Designing a nanobody against a Dolosigranulum pigrum DUF3284 protein

This site asks a binder to cover hydrophobic surface while satisfying the polar and charged groups that run through it. The target, a DUF3284 domain-containing protein from Dolosigranulum pigrum, presents aromatic and aliphatic side chains on its strands, beside helices that mix greasy patches with amides, hydroxyls and charges of both signs. Burying such polar groups is costly unless the binder replaces the water they lose. All the structures and binding effects described here come from computation, and none has been measured.

The target sequence is: MYVEKEYSISAREFFAVISNSSKADYYKNTGKVLDLDGEITGINYYKKFGKKNKNSVEVILREYEPNSKYKSEIISTRGTQIIVFNIDELRSERIFVTYTEKVTDLDFFKKLNYILLFPLMKKKLKDRMISQLDIIAKQAKANKKRLGDKK

The starting nanobody is: EVQLVESGGGLVQPGGSLRLSCAASGVTFEKASSGWFRQAPGKGREFVATHWVDGGSSRTNYADSVKGRFTISRDNAGNSVYLQMNSLRAEDTAVYYCLFLEELGPGFFLKYLYWGQGTQVTVSS

Predicted starting complex, target first:
């Protein structure tokens, strides 16, 4: 499943929100700041959730290309979710973003096949994915105003 | 628009105390998690303390190096978070940054971490 959308903002400003969100999630789960200036491919951490933190997933940062690409995997006993952001700068302050969510596990794949048999559910999934992109873009625009006012 | 302003830093002798403050605006303060990091010269940012808010509950965590000496607290009415630093040592010398973690929505990438500009703490005789 993927969605794509254009935004009136730079690749750097959009990607900075994705990068910060990774740092925020890493901090929430580890208490440490993720060092995105160092060797980051294969960096992993665990998230616990559910009642009494009984369940966990492993998050792995697979690809990190500043201002261009972000790929992570979320690995559980029920499957692996792959999340990819691709950002193409069409021109100054105009970007084309592709957002992909993919599942590669048999149990999760069986549930995904059920969802794909219902066109309404497919539309709901795409609408959610677009909404998430719009939230990222909104934050990027807010950050641009905030940081620009301080410069 | 989110703004964080730290204050309370300064020069203090070993064994002394300081109270850092971080005033926040533009954040839903009761639902945001907050904390403190520090950066000594030539080093990376180091975790100091955090106050986690998760649903209706909260908890605090401290770095081992500051346990028993530092206390994080907050004032929801004044939209402020504090770090009380007691029994200060030379190794506590650093720029101290407050931070706020905001949930932007449901989902993996819908979190945002705001940093303050920092306040200098110097522990020297």
């Amino acid at each position: 499943m993927y969605v794509e959308k254009e935004y009136s903002i730079s690749a750097r400003e959009f990607f900075a929100v994705i990068s910060n969100s990774s740092k925020a999630d890493y901090y929430k789960n580890t208490g440490k700041v993720l060092d995105l200036d160092g060797e980051i491919t294969g960096i992993n951490y665990y998230k616990k959730f559910g009642k009494k933190n009984k369940n966990s997933v492993e998050v792995i940062l697979r690809e990190y290309e500043p201002n261009s690409k972000y790929k992570s995997e979320i690995i559980s006993t029920r499957g692996t979710q792959i999340i990819v952001f691709n950002i193409d700068e069409l021109r100054s302050e105009r970007i084309f973003v592709t957002y992909t969510e993919k599942v590669t596990d048999l149990d999760f794949f069986k549930k995904l096949n059920y969802i794909l048999l219902f066109p309404l559910m497919k539309k709901k999934l795409k609408d959610r994915m677009i909404s998430q992109l719009d939230i990222i873009a909104k934050q990027a625009k807010a950050n641009k105003k905030r940081l620009g006012d301080k410069k | 628009e989110v703004q964080l302003v730290e204050s309370g830093g300064g020069l203090v002798q070993p064994g002394g105390s300081l109270r850092l403050s971080c005033a926040a605006s533009g954040v839903t303060f009761e639902k945001a998690s907050s904390g403190w990091f520090r950066q000594a010269p030539g080093k990376g940012r180091e975790f100091v303390a955090t106050h986690w808010v998760d649903g209706g509950s909260s908890r605090t965590n401290y770095a081992d190096s500051v346990k028993g000496r530092f206390t994080i607290s907050r004032d929801n009415a004044g939209n402020s978070v504090y770090l009380q630093m007691n029994s200060l040592r030379a190794e506590d010398t650093a720029v101290y940054y407050c931070l706020f973690l905001e949930e932007l929505g449901p989902g993996f990438f819908l979190k945002y971490l705001y940093w303050g500009q920092g306040t200098q703490v110097t522990v020297s005789s």

Numbering is sequential along each chain and follows no antibody scheme. In the starting model, the nanobody's CDR3 puts Phe108 against target Val59 and Ile74, and Phe109 against target Ile18, Tyr70, Ile83 and Phe85. Its Lys111 and Glu103 form salt bridges with target Asp25 and Lys28, respectively, while its Tyr112 lies between helices. Binder Phe37, Thr50, Trp52 and Leu99 gather around target Tyr27. Each design is built on, and compared with, the best one so far, which we call the template.

Design 1. F109L+K111N+Y112K makes predicted binding much weaker. In the template, binder Phe109 sits in the hydrophobic patch, Lys111 pairs with target Asp25, and Tyr112 lies against target Val17, Asn20 and Gln139 while hydrogen bonding to Asn143. The variant cannot be placed reliably, so its contacts are unknown. Removing aromatic rings and a salt bridge together is plausibly costly, though the blame cannot be divided. The starting nanobody remains the template.

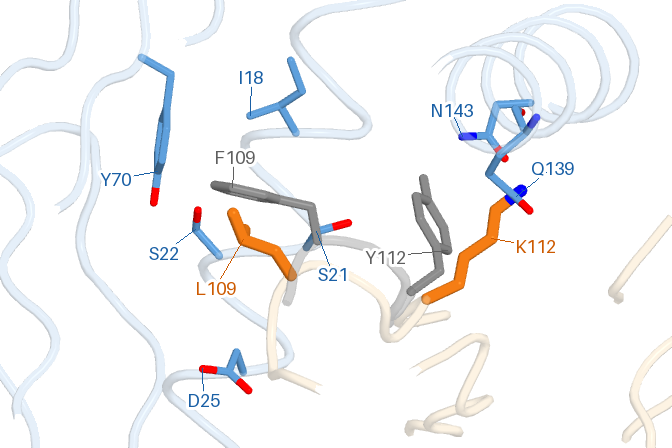
F109L and Y112K are overlaid on the template's pose near target Ile18, Tyr70, Gln139 and Asn143, with old side chains gray, new ones orange and target residues blue. These views use one predicted model apiece and draw its polar contacts as dashes; the description keeps to bonds found in a majority of the models.

Design 2. W52P+P106G+Y112F gives a far poorer predicted binder. Binder Trp52 rests on target Tyr27 and Lys28 in the template, whereas Pro106 only grazes target Gln132. No dependable complex emerges for the variant. Phenylalanine at binder position 112 lacks the hydroxyl needed for a side-chain hydrogen bond to target Asn143, but adding one proline and removing another could also reshape both loops.

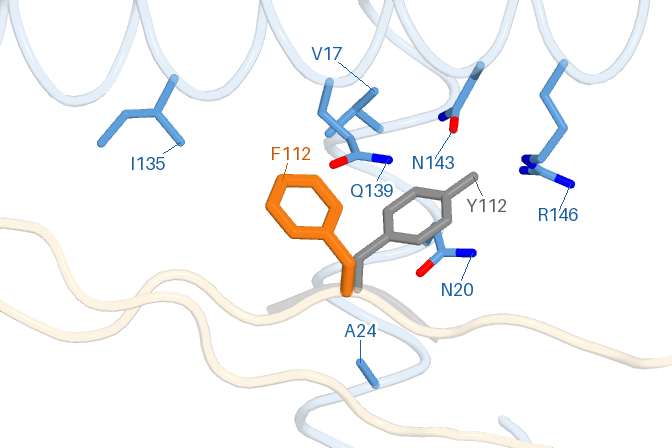
Y112F is shown on the template's pose among target Val17, Asn20, Gln139 and Asn143.

Design 3. T50A+W52R+D54W outperforms the template in silico. Binder Ala50 gives up threonine's hydrogen bond to target Tyr27 but still touches that residue. Arg52 trades tryptophan's packing against target Tyr27 and Lys28 for contact with Lys28 and Gly31, and hydrogen bonds to the Lys28 backbone. Binder Trp54 also reaches target Lys28, where aspartate had no lasting contact, and binder Ser34 gains a backbone hydrogen bond to target Tyr27. Arginine suits the exposed carbonyls at the end of a helix, which may contribute, although no swap is isolated. All three are carried into the new template.

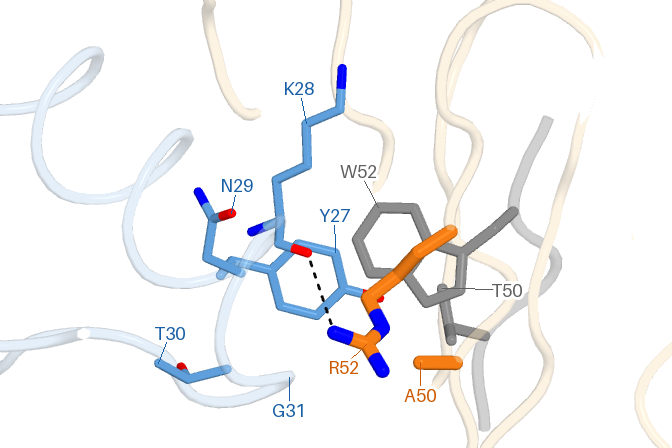
W52R and T50A appear beside the target segment from Tyr27 to Gly31.

Design 4. With G35E+R52I+R59L, predicted binding is far weaker. In the template, binder Gly35 just brushes target Tyr27, and binder Arg59 has no consistent partner. The variant's position is uncertain, but isoleucine cannot reproduce Arg52's side-chain hydrogen bond to the target backbone. Glutamate may also bring bulk and charge to a spot with room for neither.

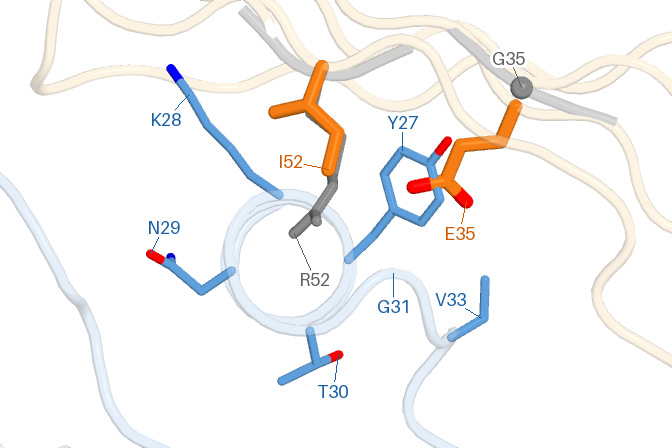
R52I and G35E are superimposed on the template's pose near target Tyr27, Lys28, Gly31 and Val33.

Design 5. S34T+L99F+L110W is predicted to be severely damaging. Binder Ser34 and Leu99 both meet target Tyr27 in the template, and binder Leu110 lies on target Gln132 and Ile135. Each swap enlarges a side chain at a position already touching the target. Crowding is therefore a reasonable guess, though there is no trustworthy model of the variant to confirm it.

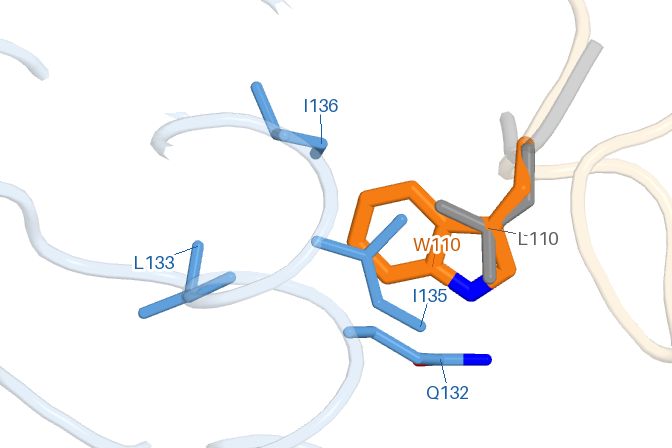
L110W is placed on the template's pose beside target Gln132, Ile135 and Ile136.

Design 6. F109I+Y112I+L113T is predicted to bind much worse. The template's Phe109 contacts target Ser21, Tyr70, Ile83 and Phe85, its Tyr112 spans the helices, and its Leu113 covers target Lys23, Ala24 and Tyr27. The variant finds no convincing placement. All the replacements branch at the beta carbon and have a shorter reach, so they may lose packing and also disturb the loop's backbone hydrogen bonds to target Asn20 and Ser21.

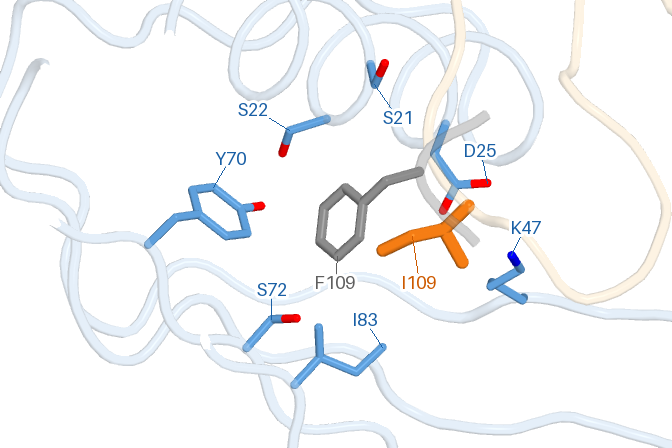
F109I is drawn on the template's pose with target Ser21, Tyr70, Ser72 and Ile83.

Design 7. R52L+L113Y+Y114F underperforms by a wide margin in silico. Binder Arg52 and Tyr114 hydrogen bond in the template to the target's Lys28 backbone and Gln139, respectively, and neither replacement side chain can do so. Tyrosine may also be too large for binder Leu113's place against target Ala24. These remain inferences, since the new interface is unresolved.

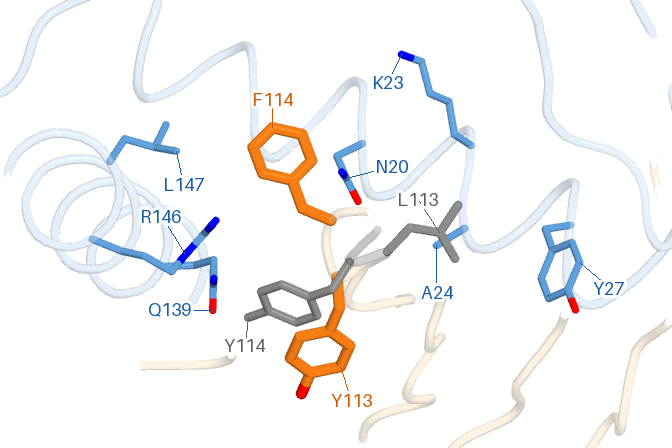
L113Y and Y114F are overlaid on the template's pose near target Asn20, Ala24, Gln139 and Arg146.

Design 8. R52S+V53Y+Y112F yields a much poorer predicted binder. Serine probably cannot reach the target backbone as binder Arg52 does, and tyrosine adds a ring where binder Val53 only skims target Lys28. No reliable complex is obtained. The hydroxyl of binder Tyr112 is missing here as in design 2, but position 52 changes both times, so the hydroxyl's own worth stays open.

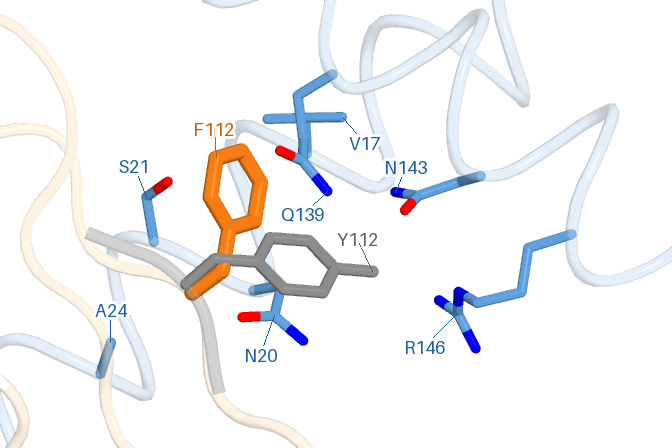
Y112F sits on the template's pose beside target Val17, Asn20, Gln139 and Asn143.

Design 9. For L99E+Y112W+L113D, predicted binding is again far weaker. The template's Leu99 and Leu113 both lie against target Tyr27, with Leu113 also covering target Ala24. Carboxylates there would probably shed water for little return, despite the nearby target lysines. Tryptophan keeps binder position 112 aromatic but changes its size and hydrogen-bond geometry. The variant's own contacts cannot be read with confidence.

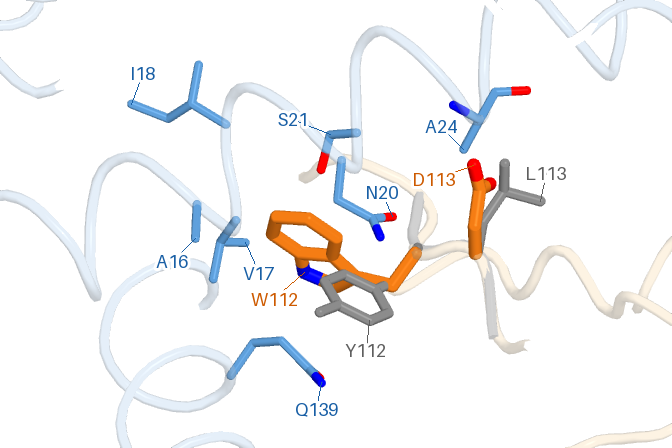
Y112W and L113D are shown on the template's pose with target Val17, Asn20, Ala24 and Gln139.

Design 10. G35K+P106L+Y112L is predicted to be highly damaging. In this template, binder Pro106 makes a backbone hydrogen bond to target Gln132, which a looser loop might lose. Leucine lacks both the ring and the hydroxyl of binder Tyr112, and lysine, like the earlier glutamate, puts a long charged group in place of Gly35 near target Tyr27. Without a settled model, any of these could be responsible.

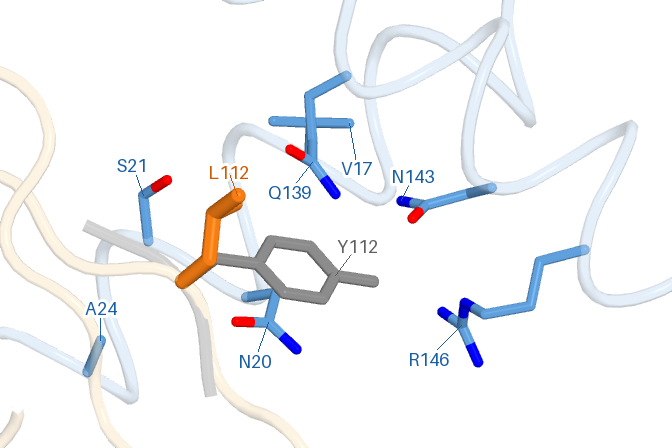
Y112L is superimposed on the template's pose among target Val17, Asn20, Gln139 and Asn143.

Design 11. With S34W+A50T+L101V, predicted binding is much stronger. Binder Trp34 keeps serine's backbone hydrogen bond to target Tyr27. The restored Thr50 touches target Gly31 as well as Tyr27, and binder Val101 adds target Tyr27 to leucine's contacts with Ala24 and Lys28. Meanwhile, binder Phe109 loses its packing against target Ser21, and binder Leu113 no longer rests on target Tyr27. A snugger fit around the helix end is plausible, but these modest shifts do not fully explain so large a gain or reveal a role for the new indole. This design becomes the template.

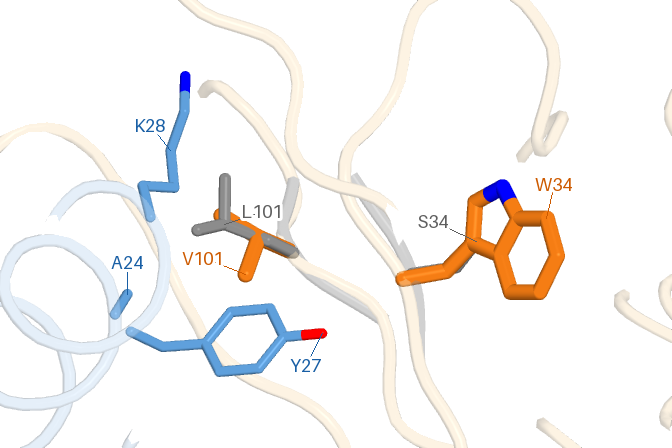
L101V and S34W appear with target Ala24, Tyr27 and Lys28.

Design 12. T50I+G55L+P106I is predicted to bind far worse. The nanobody adopts a different pose, in which its position 50 leaves target Tyr27 and Gly31 and only brushes Leu117. Binder Leu55 lands on target Ile136 and binder Ile106 on target Ile83, whereas their predecessors lightly touched target Asn53 and Gln132. The added hydrophobic groups find partners, but apparently at the expense of the template's arrangement.

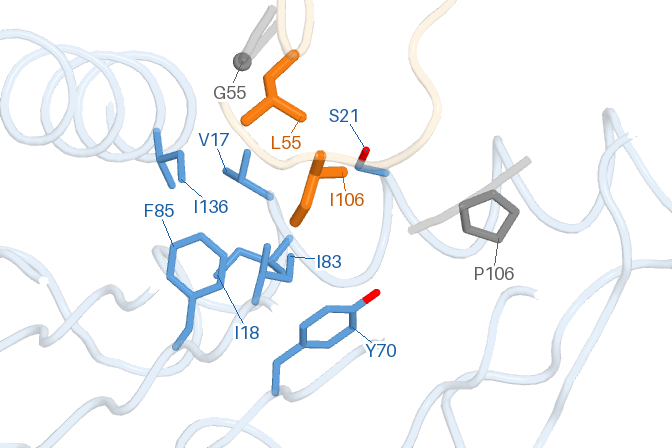
P106I and G55L are shown near target Tyr70, Ile83, Phe85 and Ile136, with the old binder laid onto the new pose.

Design 13. R52H+L99N+Y112Q underperforms heavily in silico. Binder His52 keeps the contact and backbone hydrogen bond with target Lys28, but lacks this template's Arg52 contacts with target Tyr27, Asn29 and Gly31. Binder Asn99 still meets target Tyr27, while Gln112 scarcely reaches target Asn20, Gln139 and Asn143. Binder Trp34 also loses its hydrogen bond, and Thr50 and Val101 lose some packing. Gains elsewhere, including a backbone hydrogen bond between binder Phe108 and target Lys47, do not compensate. The pattern suggests that polar groups at binder positions 52 and 112 also need sufficient reach and packing surface.

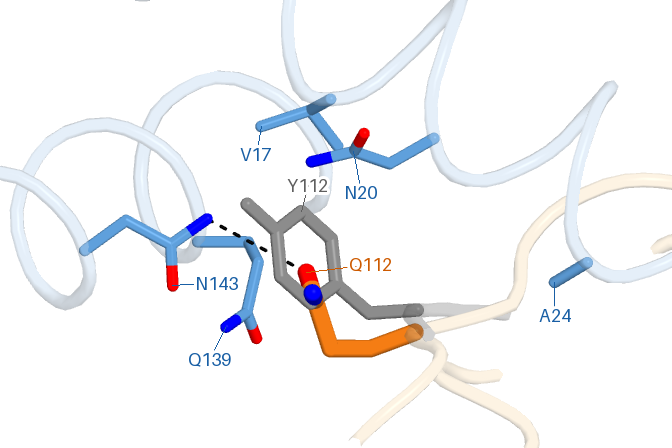
Y112Q is drawn among target Val17, Asn20, Ala24, Gln139 and Asn143.

Design 14. G55T+L99I+Y112K makes a far poorer predicted binder. Lysine replaces the flat ring that binder Tyr112 holds against target Val17, Asn20, Gln139 and Asn143 with a flexible, charged chain. That is a likely cost, although new branching at binder position 99, beside target Tyr27, or the loss of binder Gly55 could matter too. The variant has no well-defined bound position.

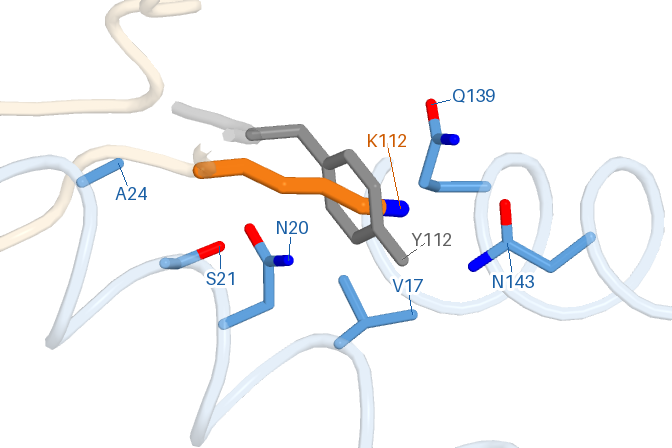
Y112K is overlaid on the template's pose beside target Val17, Asn20, Gln139 and Asn143.

Design 15. R52E+W54E+K111G leaves predicted binding much weaker. In the template, binder Arg52 hydrogen bonds to the backbone of target Lys28 and Asn29, Trp54 now rests on target Asn53, and Lys111 pairs with target Asp25. Glutamate's side chain cannot donate to backbone carbonyls, and glycine removes the salt bridge. No credible complex results, so any attraction to the target's lysines seems insufficient to cover the losses.

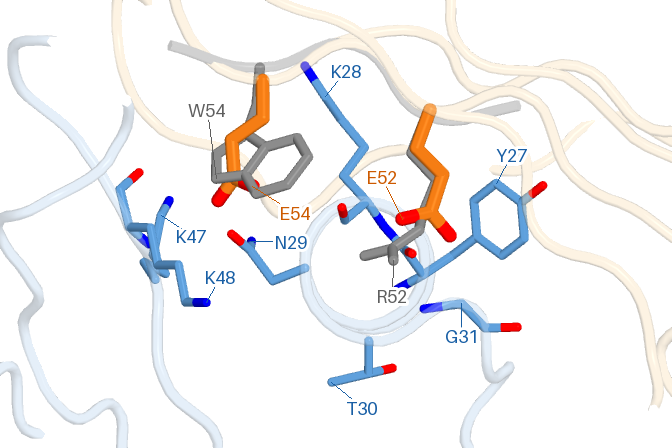
R52E and W54E are placed on the template's pose near target Lys28, Asn29, Lys47 and Lys48.

Design 16. S33A+L99Y+F108Y is predicted to be very damaging. Binder Ser33 is marginal to the template's interface, but Leu99 meets target Tyr27, and Phe108 nestles against target Asp25, Val59, Ile74 and Ile83. The variant's geometry is uncertain. A hydroxyl at binder position 108 may be hard to satisfy in those largely hydrophobic surroundings, and a ring at 99 may fit less well than leucine.

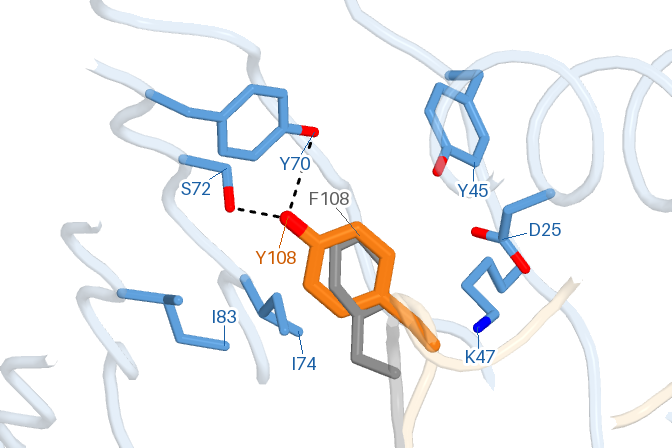
F108Y appears with target Asp25, Tyr45, Lys47, Ile74 and Ile83.

Design 17. G55S+L104N+G107T is predicted to bind much worse. Binder Leu104 lies on target Ile135 and Gln139 in the template, while binder Gly55 and Gly107 make only glancing contact with target Asn53 and Gln132. Asparagine is probably a poor partner for the isoleucine, and replacing glycines may strain the loops. The variant cannot be positioned well enough to tell these effects apart.

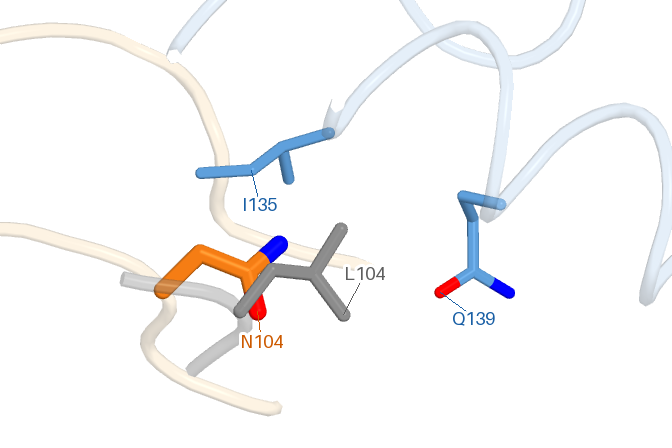
L104N is shown beside target Ile135 and Gln139.

The best design overall is design 11, a far better predicted binder than the start, with a confidently modelled interface. It carries S34W+W52R+D54W+L101V, position 50 having returned to threonine.

Its sequence is: EVQLVESGGGLVQPGGSLRLSCAASGVTFEKASWGWFRQAPGKGREFVATHRVWGGSSRTNYADSVKGRFTISRDNAGNSVYLQMNSLRAEDTAVYYCLFVEELGPGFFLKYLYWGQGTQVTVSS

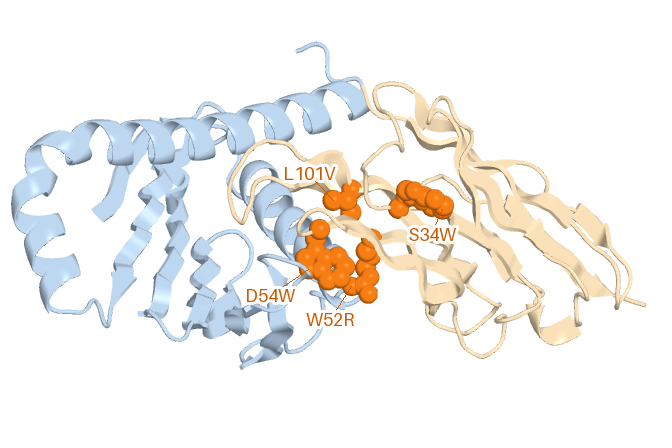
The whole final complex is shown with the target pale blue, the binder pale orange and the side chains that differ from the start as orange spheres.

The predictions favor a binder whose CDR3 covers both the hydrophobic strands and the neighboring helices. That means phenylalanines at 108 and 109 for the strand patch, Lys111 and Glu103 opposite target Asp25 and Lys28, and leucines at 104, 110 and 113 along the helices. Binder position 112 appears to need tyrosine, which combines a packing ring with a hydrogen bond to target Asn143. Every design that replaces it is predicted to bind far worse, though always with other swaps present.

Around target Tyr27 and Lys28, the favored combination is compact packing from binder Thr50, Leu99 and Val101, with Arg52 as a long hydrogen-bond donor to the helix end. Tryptophans at binder positions 34 and 54 accompany the predicted gains, but their separate contributions are unknown. Since the swaps come in groups, the cautions are likewise inferences: the predictions argue against charges at binder position 35, acids at 52, 99 or 113, resizing the contacting leucines or making them polar, and replacing Gly55, Pro106 or Gly107, which may shape the loops while touching little of the target.